# A nanobody against a Salinisphaera methyltransferase

The target was a methyltransferase FkbM domain-containing protein from Salinisphaera hydrothermalis. Its site combined strands, flanking helices and loops, presenting backbone groups and hydrophobic side chains among charged ones.

Target sequence: MQVGANDGVHFDNLFALVSNDKCRGLVVEPLEYYFEKLERHYAGFPNIQPIRCAIHESESTAVVYHIDPDSLDSFPPWFAGLGSFDREHLIRAGVAPEQIAAEQVDCMPLTRLIEDYRLPRVDLLQIDTEGYDAEIVKSIDFQQYPPRIIKYEQTHLSPADVQDTRRLLRDNGYRVLTQGNDCVALRLE

Starting nanobody (VHH): QVQLQESGGGLVQPGGSLRLSCAASGRTSSHYRMGWFRQAPGKGREFVASILWNFGIEDYTDSVKGRFTISRDNAKNTMYLQMNNLKPEDTATYYCARNRSSSPYFREEDISHWGQGTQVTVSS

Here is the predicted structure of the unmutated complex.
């Protein structure tokens, strides 16, 4: 199952969990503006559950900074969905301070999502969080809920995070492959 | 607009059973939780049970586990609460509720739609 990967319907901060054993998927988007689009897209897919939250291991709420939707026409399309817990990330990306909006969002740890939504296992974990991907990979409970496939984007990761994340995955039994700007980690056993 | 209509309340003796129904009308989205809250006189409204509509994931407050069963019928757009082995402390007004689909939680502050309530009285 591929979640949020339609080029005509693209969700830049998409986080998805898929369990083939139950034919279920979760698609996670913290920002209301993008969540409403996600929800409409999946309205005809009862096995895909949209969830409005951010993945965070220690906070129950957080502020996500993003481009004010009223300013999106000033940016190339690939800036849509740019969001970060760090306001300076947007400024470094070229977003003017007056174009930045802040939204308080609910947060959930990755393991809690798996348990609360009763996924018996994780077959696919797809991460595209504009630079938070490494932290999400680090939060995986490889003993209890090892994903069979992990797909994440390395474009916005520091060189140290790229290497550390690849090492972590190899140490946990994954073969890591590059596919364009994406990394795909496959569990061998 | 979503509207919720409860039915099935009434007077019952301790140990008895009742089945509440909540018929929903309006929008066709199915990615929400529905459930039941109850309010006894002089007390706040408390969570009883919920179901995630499409996944069928049930949750219950501790005091009703094993006695109450929540279910739903997609074709009728109707949710049910089967209440067995009723006790005097179950006496309350029961409200059907549906959360804001943008919320992952089923707390009172997350509820976007309420029914008008149906009275359940358990007394000898």
């Amino acid at each position: 199952m591929q979640v949020g990967a339609n080029d005509g319907v693209h969700f830049d901060n998409l986080f998805a969990l898929v369990s083939n054993d139950k034919c279920r998927g979760l698609v996670v988007e913290p920002l209301e503006y993008y969540f409403e689009k996600l929800e409409r897209h999946y309205a005809g897919f009862p096995n895909i559950q949209p969830i409005r939250c951010a993945i965070h291991e220690s906070e129950s709420t957080a502020v996500v900074y993003h481009i004010d939707p009223d300013s999106l026409d000033s940016f190339p399309p690939w800036f849509a969905g740019l969001g970060s817990f760090d306001r300076e990330h947007l400024i470094r990306a070229g977003v003017a301070p007056e174009q930045i909006a802040a939204e308080q969002v609910d947060c959930m740890p990755l393991t809690r999502l798996i348990e609360d939504y009763r996924l018996p296992r994780v077959d696919l974990l797809q991460i595209d969080t504009e630079g938070y991907d490494a932290e999400i990979v680090k939060s995986i409970d490889f003993q209890q809920y090892p994903p069979r496939i992990i797909k994440y984007e390395q474009t916005h990761l520091s060189p140290a995070d790229v290497q550390d994340t690849r090492r972590l995955l190899r140490d946990n039994g994954y073969r890591v492959l590059t596919q364009g700007n994406d990394c795909v980690a496959l569990r061998l056993e | 607009q979503v509207q919720l209509q409860e039915s099935g309340g009434g007077l019952v003796q301790p140990g008895g059973s009742l089945r509440l129904s909540c018929a929903a009308s309006g929008r066709t989205s199915s990615h929400y939780r529905m459930g039941w809250f109850r309010q006894a006189p002089g007390k706040g409204r408390e969570f009883v049970a919920s179901i995630l509509w499409n996944f069928g994931i049930e949750d219950y407050t501790d005091s009703v586990k094993g006695r109450f069963t929540i279910s739903r019928d997609n074709a009728k757009n109707t949710m049910y609460l089967q209440m067995n082995n009723l006790k005097p402390e179950d006496t309350a007004t029961y409200y059907c509720a549906r959360n804001r689909s943008s919320s992952p939680y089923f707390r009172e502050e997350d509820i976007s739609h309420w029914g008008q309530g149906t009275q359940v009285t358990v007394s000898s």

All structures and outcomes described here were model predictions, not experimental findings. Residues are numbered sequentially along each chain, not by an antibody scheme.

At the start, the binder's CDR1 hydrogen-bonded through H31 to the target backbone, CDR2 lay across target P46, Q49 and Y117, and CDR3 reached target F35, E39 and D106. Each trial made one mutation in the template, meaning the best design up to that point.

## 1. N54R

Binder N54, in CDR2, rested against target P46. With N54R, the binder was predicted to hold the target about as before, and the template was unchanged.

The arginine kept that contact and hydrogen-bonded to the backbone of target Y42, A43, F45 and I48. Binder H31, however, lost its bonds to F45 and I48, suggesting that one donor had largely replaced another.

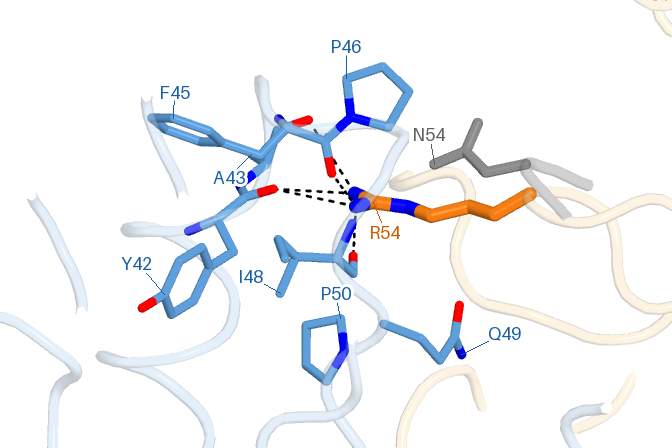
N54R, with the old side chain gray, the new one orange and target residues, including Y42, F45, P46 and I48, blue. Here and below, any dashes link polar atoms that lie close in one sampled model; only those that persist from model to model count as bonds in the text.

## 2. F55M

The ring of binder F55, in CDR2, lay against target R24, L26, N47 and Q49. Predicted affinity after F55M stood roughly level with that of the template, which was retained.

Methionine reached only target N47 and Q49. Elsewhere, binder Y105 met target M108, binder R100 formed a salt bridge with target D106, and binder D110 drew near that same acid. The favorable additions may have offset the smaller footprint.

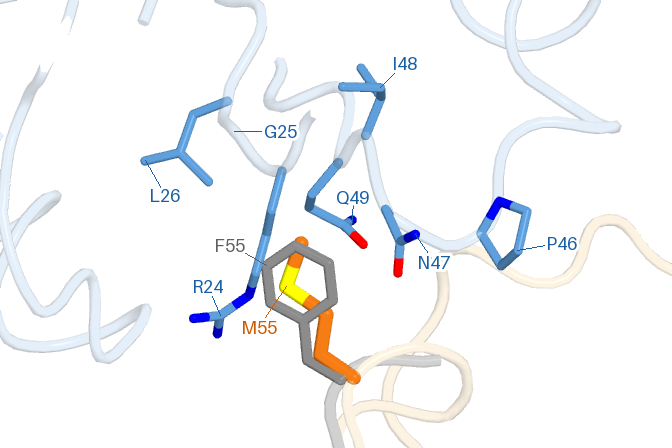
F55M beside target R24, L26, N47 and Q49.

## 3. F55W

F55W enlarged the same ring, which had touched target R24, L26, N47 and Q49. The modelled interface was plausibly more stable, and this variant became the template.

Tryptophan kept all those neighbors, added target G25, Y117 and L119, and hydrogen-bonded to the backbone of target P46. The changes at binder Y105 and D110 recurred, but had brought no net gain with methionine. The benefit therefore probably came from the indole, with its broader face and its NH donor.

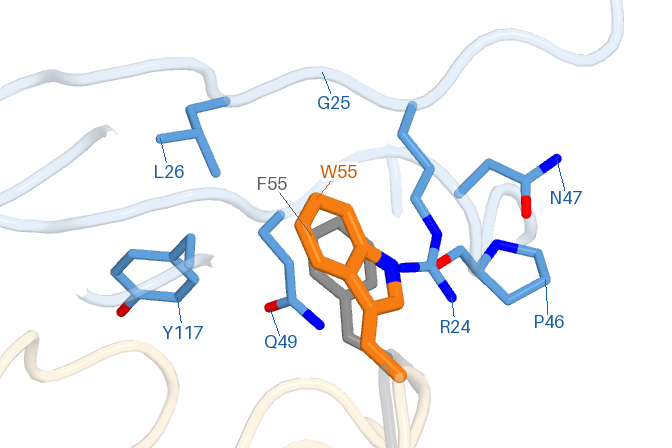
F55W among target R24, G25, L26, P46 and Y117.

## 4. R33K

Binder R33, in CDR1, only grazed target D116 and Y117. Once R33K was introduced, the binder was predicted to bind more tightly, and the mutation joined F55W in the template.

Lysine retained just a glancing contact with target Y117. It preserved the positive charge in a smaller group, but the contacts did not explain the improvement.

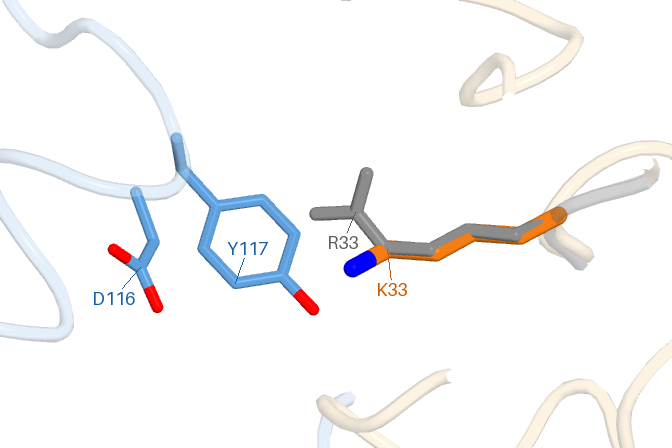
R33K near target D116 and Y117.

## 5. S102L

Binder S102, in CDR3, sat against target F35 and R52, sharing a main-chain hydrogen bond with the latter. Computed affinity after S102L fell below that of the template, so serine stayed.

Leucine kept that bond and touched target F35, E39 and P50. Although new hydrogen bonds appeared elsewhere, those from binder H31 to target Q49 and binder S101 to target E39 disappeared. The added bulk probably disturbed the seating of the loops.

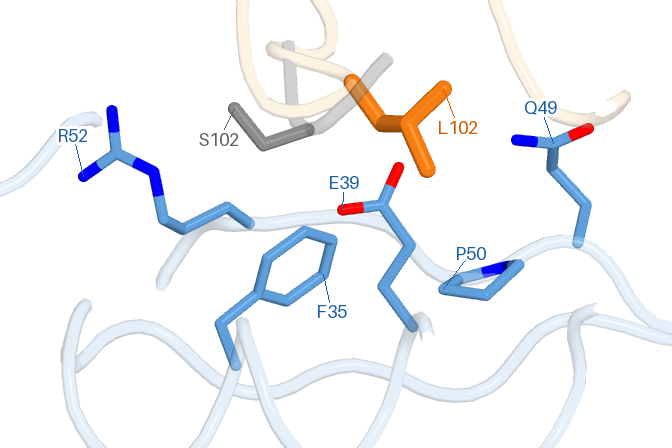
S102L beside target F35, E39, P50 and R52.

## 6. R107E

Binder R107, in CDR3, formed a salt bridge with target D106, and R107E reversed its charge. The modelled interface was far less stable, and the mutation was discarded.

Glutamate found no lasting partner. It removed an attraction and probably added repulsion, since target D106 already had binder D110 nearby.

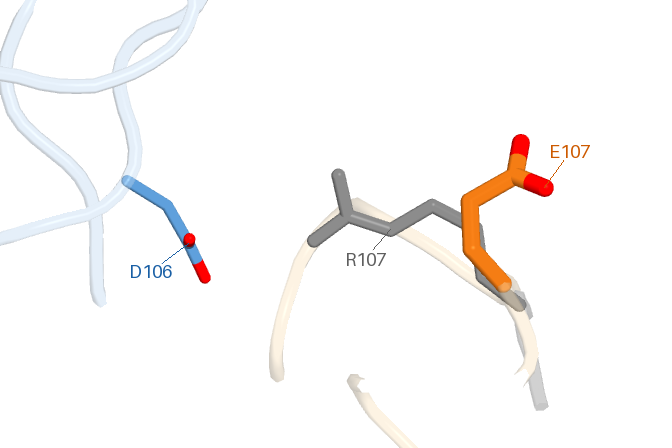
R107E with target D106.

## 7. R107H

R107H replaced the arginine paired with target D106 by a shorter, mostly neutral residue. The resulting binder was expected to hold the target more loosely, and the template stood.

Histidine made no persistent contact. Hydrogen bonds from binder S102 and Y105 to the backbone of target R52 and C107, respectively, also vanished, and new contacts at binder H31 apparently did not compensate.

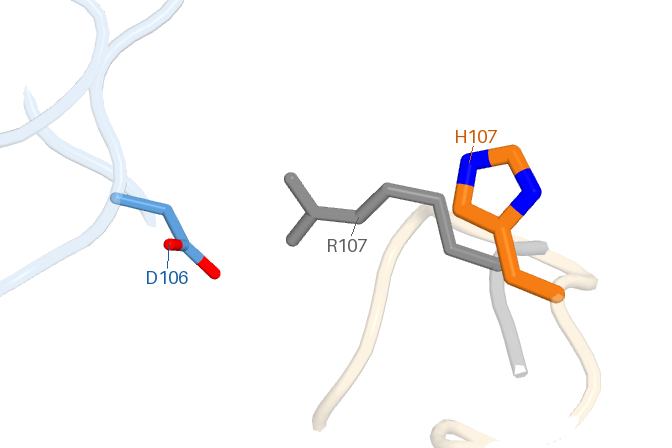
R107H with target D106.

## 8. R107N

R107N exchanged the same partner of target D106 for a neutral amide. Predicted affinity stood below that of the template, so arginine remained.

Asparagine did not engage the target. The same backbone bonds were lost as with histidine, and binder P104 parted from target I51. Together, these substitutions suggested that the position needed arginine's charge and reach, which may also have steadied CDR3.

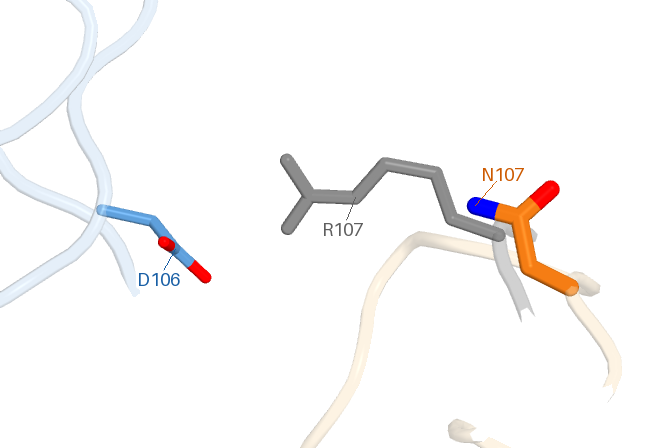
R107N with target D106.

## 9. P104L

Binder P104, in CDR3, nestled against target I51, C53 and M108. After P104L, the modelled interface was plausibly as stable as before, and the template kept proline.

Leucine held target C53 and M108 while trading I51 for D106, and binder S102 lost its main-chain bond to target R52. Another nonpolar side chain seemed able to cover this hydrophobic patch adequately.

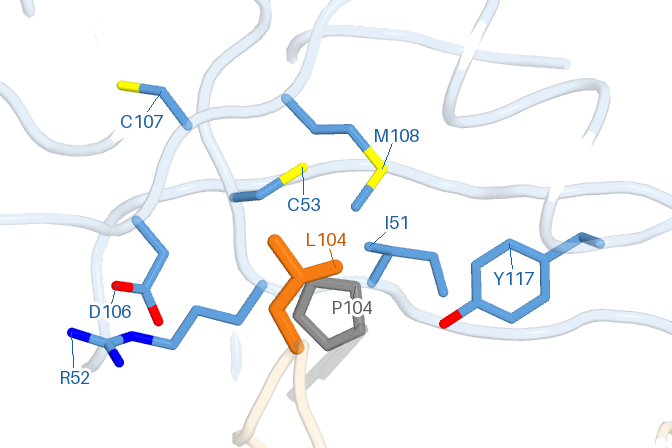
P104L among target I51, C53, D106 and M108.

## 10. N99E

Binder N99, in CDR3, had no lasting contact with the target. With N99E, the binder was predicted to bind more tightly, and the template became R33K/F55W/N99E.

Glutamate likewise stayed clear of the target. Binder Y32 now leaned on and hydrogen-bonded to target E39, which lost its bond to binder S101, while binder H31 gained a bond to the backbone of target F45. The effect was presumably indirect, through loop conformation or charge, and could not be assigned to any one contact.

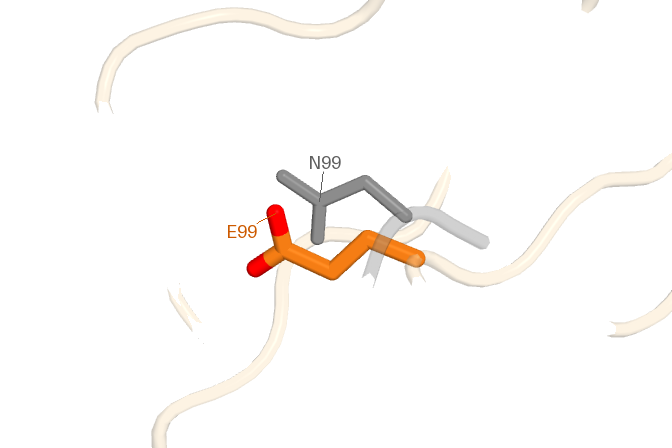
N99E, with no target residue close enough to be drawn.

## 11. S103T

Binder S103, in CDR3, hydrogen-bonded through its backbone to target Y117. Computed affinity after S103T was about level with that of the template, which did not change.

Threonine preserved the bond, although the backbone of binder S102 lost one to target E39. A contact made by the main chain was probably indifferent to an extra methyl group.

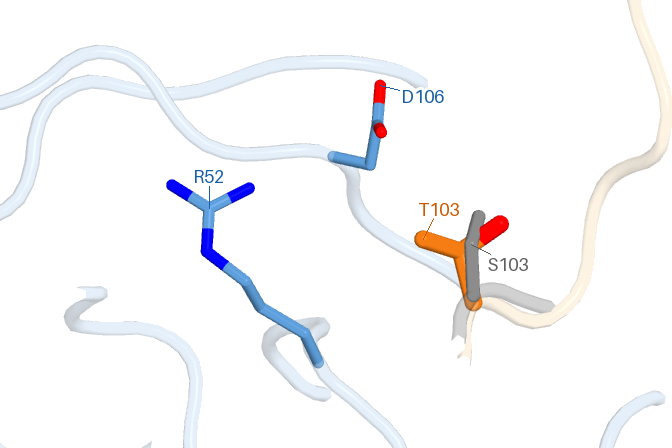
S103T near target R52 and D106.

## 12. P104N

P104N placed a polar amide where the binder's proline had met target I51, C53 and M108. The predicted interface was much less stable, and the mutation was dropped.

Asparagine kept only M108 of those partners and hydrogen-bonded to target Y117, while binder Y32 lost its bond to target E39. Because leucine had been tolerated, the likely cause was lost hydrophobic cover and the cost of desolvating an amide, more than the loss of proline's rigidity.

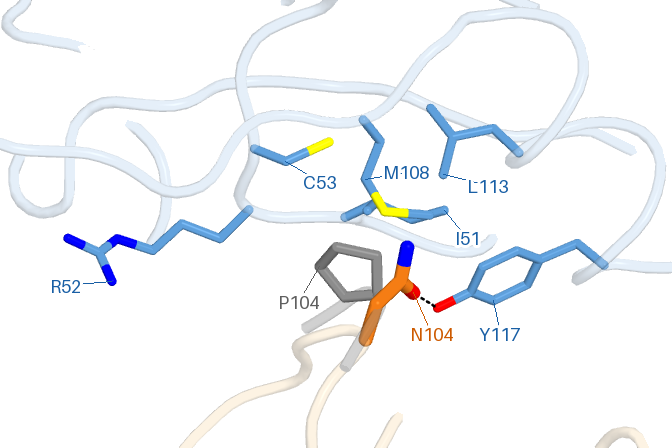
P104N among target I51, C53, M108 and Y117.

## 13. I57L

Binder I57, in CDR2, lay along target Y117 and R118. The I57L variant was expected to bind much as before and was not carried forward.

Leucine touched the same residues, suggesting that this surface accepted either branching pattern in an aliphatic side chain of this size.

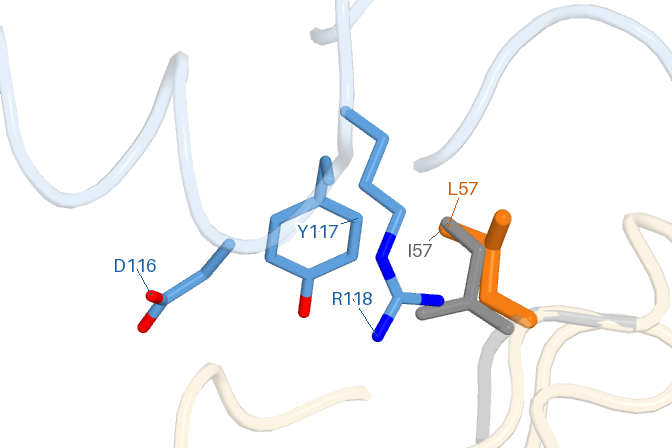
I57L beside target D116, Y117 and R118.

## 14. Y32F

Binder Y32, in CDR1, rested on target E39 and hydrogen-bonded to it. Predicted affinity after Y32F roughly matched that of the template, which kept tyrosine.

Phenylalanine maintained the contact without the bond. The hydroxyl apparently contributed little, as is common where water can satisfy a carboxylate instead.

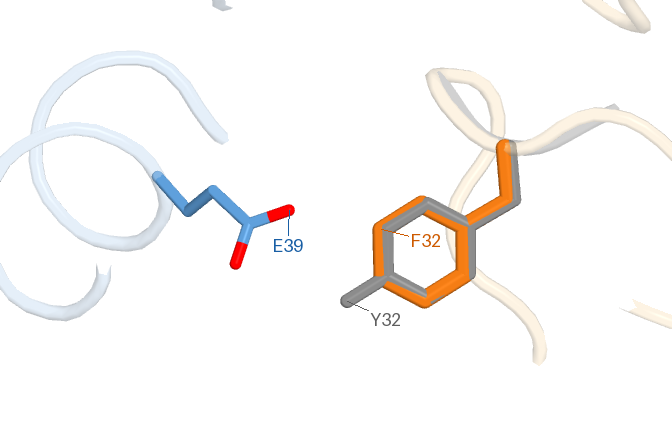
Y32F with target E39.

## 15. S101L

Binder S101, in CDR3, by now only brushed target F35, E39 and R52. The modelled interface after S101L was plausibly about as stable, and the template was retained.

Leucine settled against target E32 and F35, and binder R100 formed a salt bridge with target E32. These additions yielded no clear gain, perhaps because desolvating the charged groups cost as much as the contacts returned.

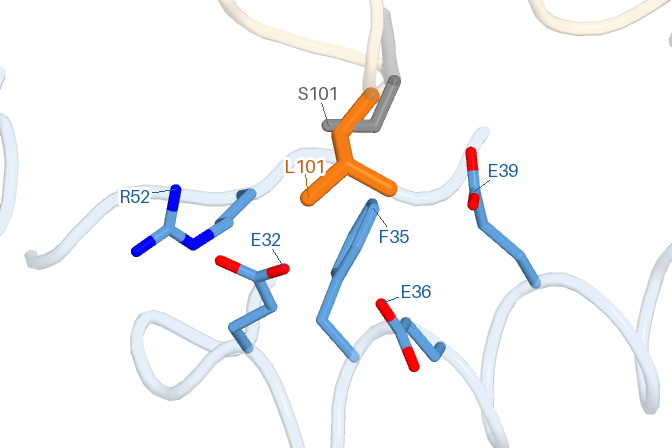
S101L near target E32, F35, E39 and R52.

## 16. Y32S

Y32S removed the binder ring that lay against target E39, leaving a much shorter hydroxyl side chain. The binder was predicted to hold the target about as before, and tyrosine stayed.

Serine made no sustained contact. The ring thus seemed dispensable too, making the Y32 contact an unlikely sole explanation for the benefit of N99E.

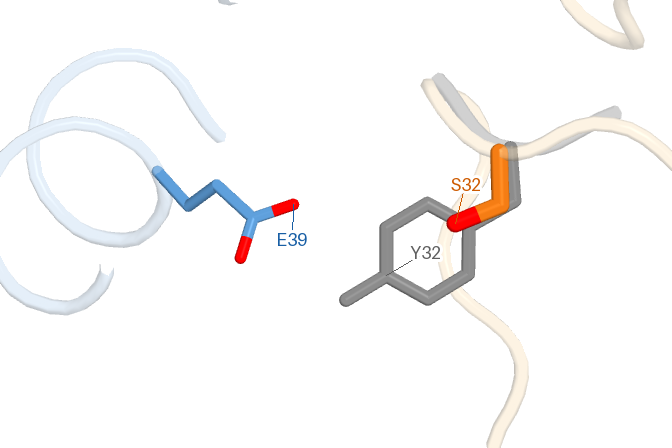
Y32S with target E39.

## 17. Y32K

Y32K put a positive charge in place of the tyrosine bonded to target E39. Computed affinity stood approximately level with that of the template, which again was kept.

Lysine only skimmed target E39 and formed no salt bridge. Binder S102 gained a hydrogen bond to that glutamate but lost those to target Q49 and P50, and binder H31 bonded to the backbone of target Y42. An opposite charge nearby apparently offered little without close pairing.

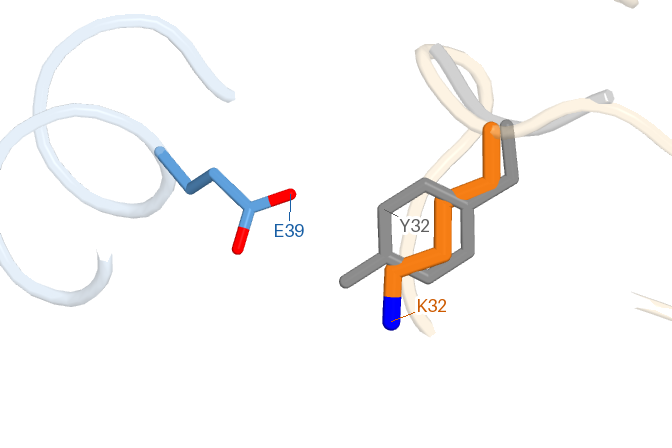
Y32K with target E39.

## The final design and what the target wants

The best design was R33K/F55W/N99E. It was predicted to bind far better than the starting nanobody, and its interface was modelled with confidence.

Final sequence: QVQLQESGGGLVQPGGSLRLSCAASGRTSSHYKMGWFRQAPGKGREFVASILWNWGIEDYTDSVKGRFTISRDNAKNTMYLQMNNLKPEDTATYYCARERSSSPYFREEDISHWGQGTQVTVSS

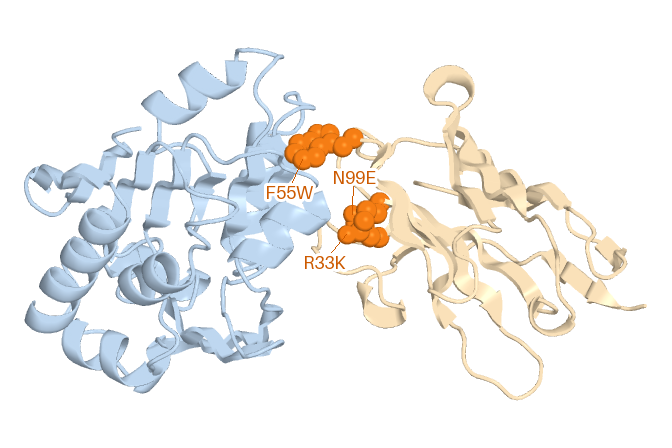
The final complex, with the target pale blue, the binder pale orange and the side chains of R33K/F55W/N99E as orange spheres.

The predictions favored tryptophan at binder position 55, spanning target L26, Y117 and L119 and bonding to the backbone of P46. In CDR3 they favored a small serine at 102 beside target R52, a nonpolar residue at 104 over target C53 and M108, and arginine at 107 opposite target D106. Lysine at binder position 33 and glutamate at 99 also helped, for reasons their direct contacts did not reveal.

Binder H31, L52 and Y105 contributed further contacts but were never varied, while positions 32, 54, 57, 101 and 103 tolerated the substitutions tried without clear gain. The predictions disfavored leucine's bulk at 102 and neutral replacements at 107, and most strongly a polar amide at 104 or an acid at 107.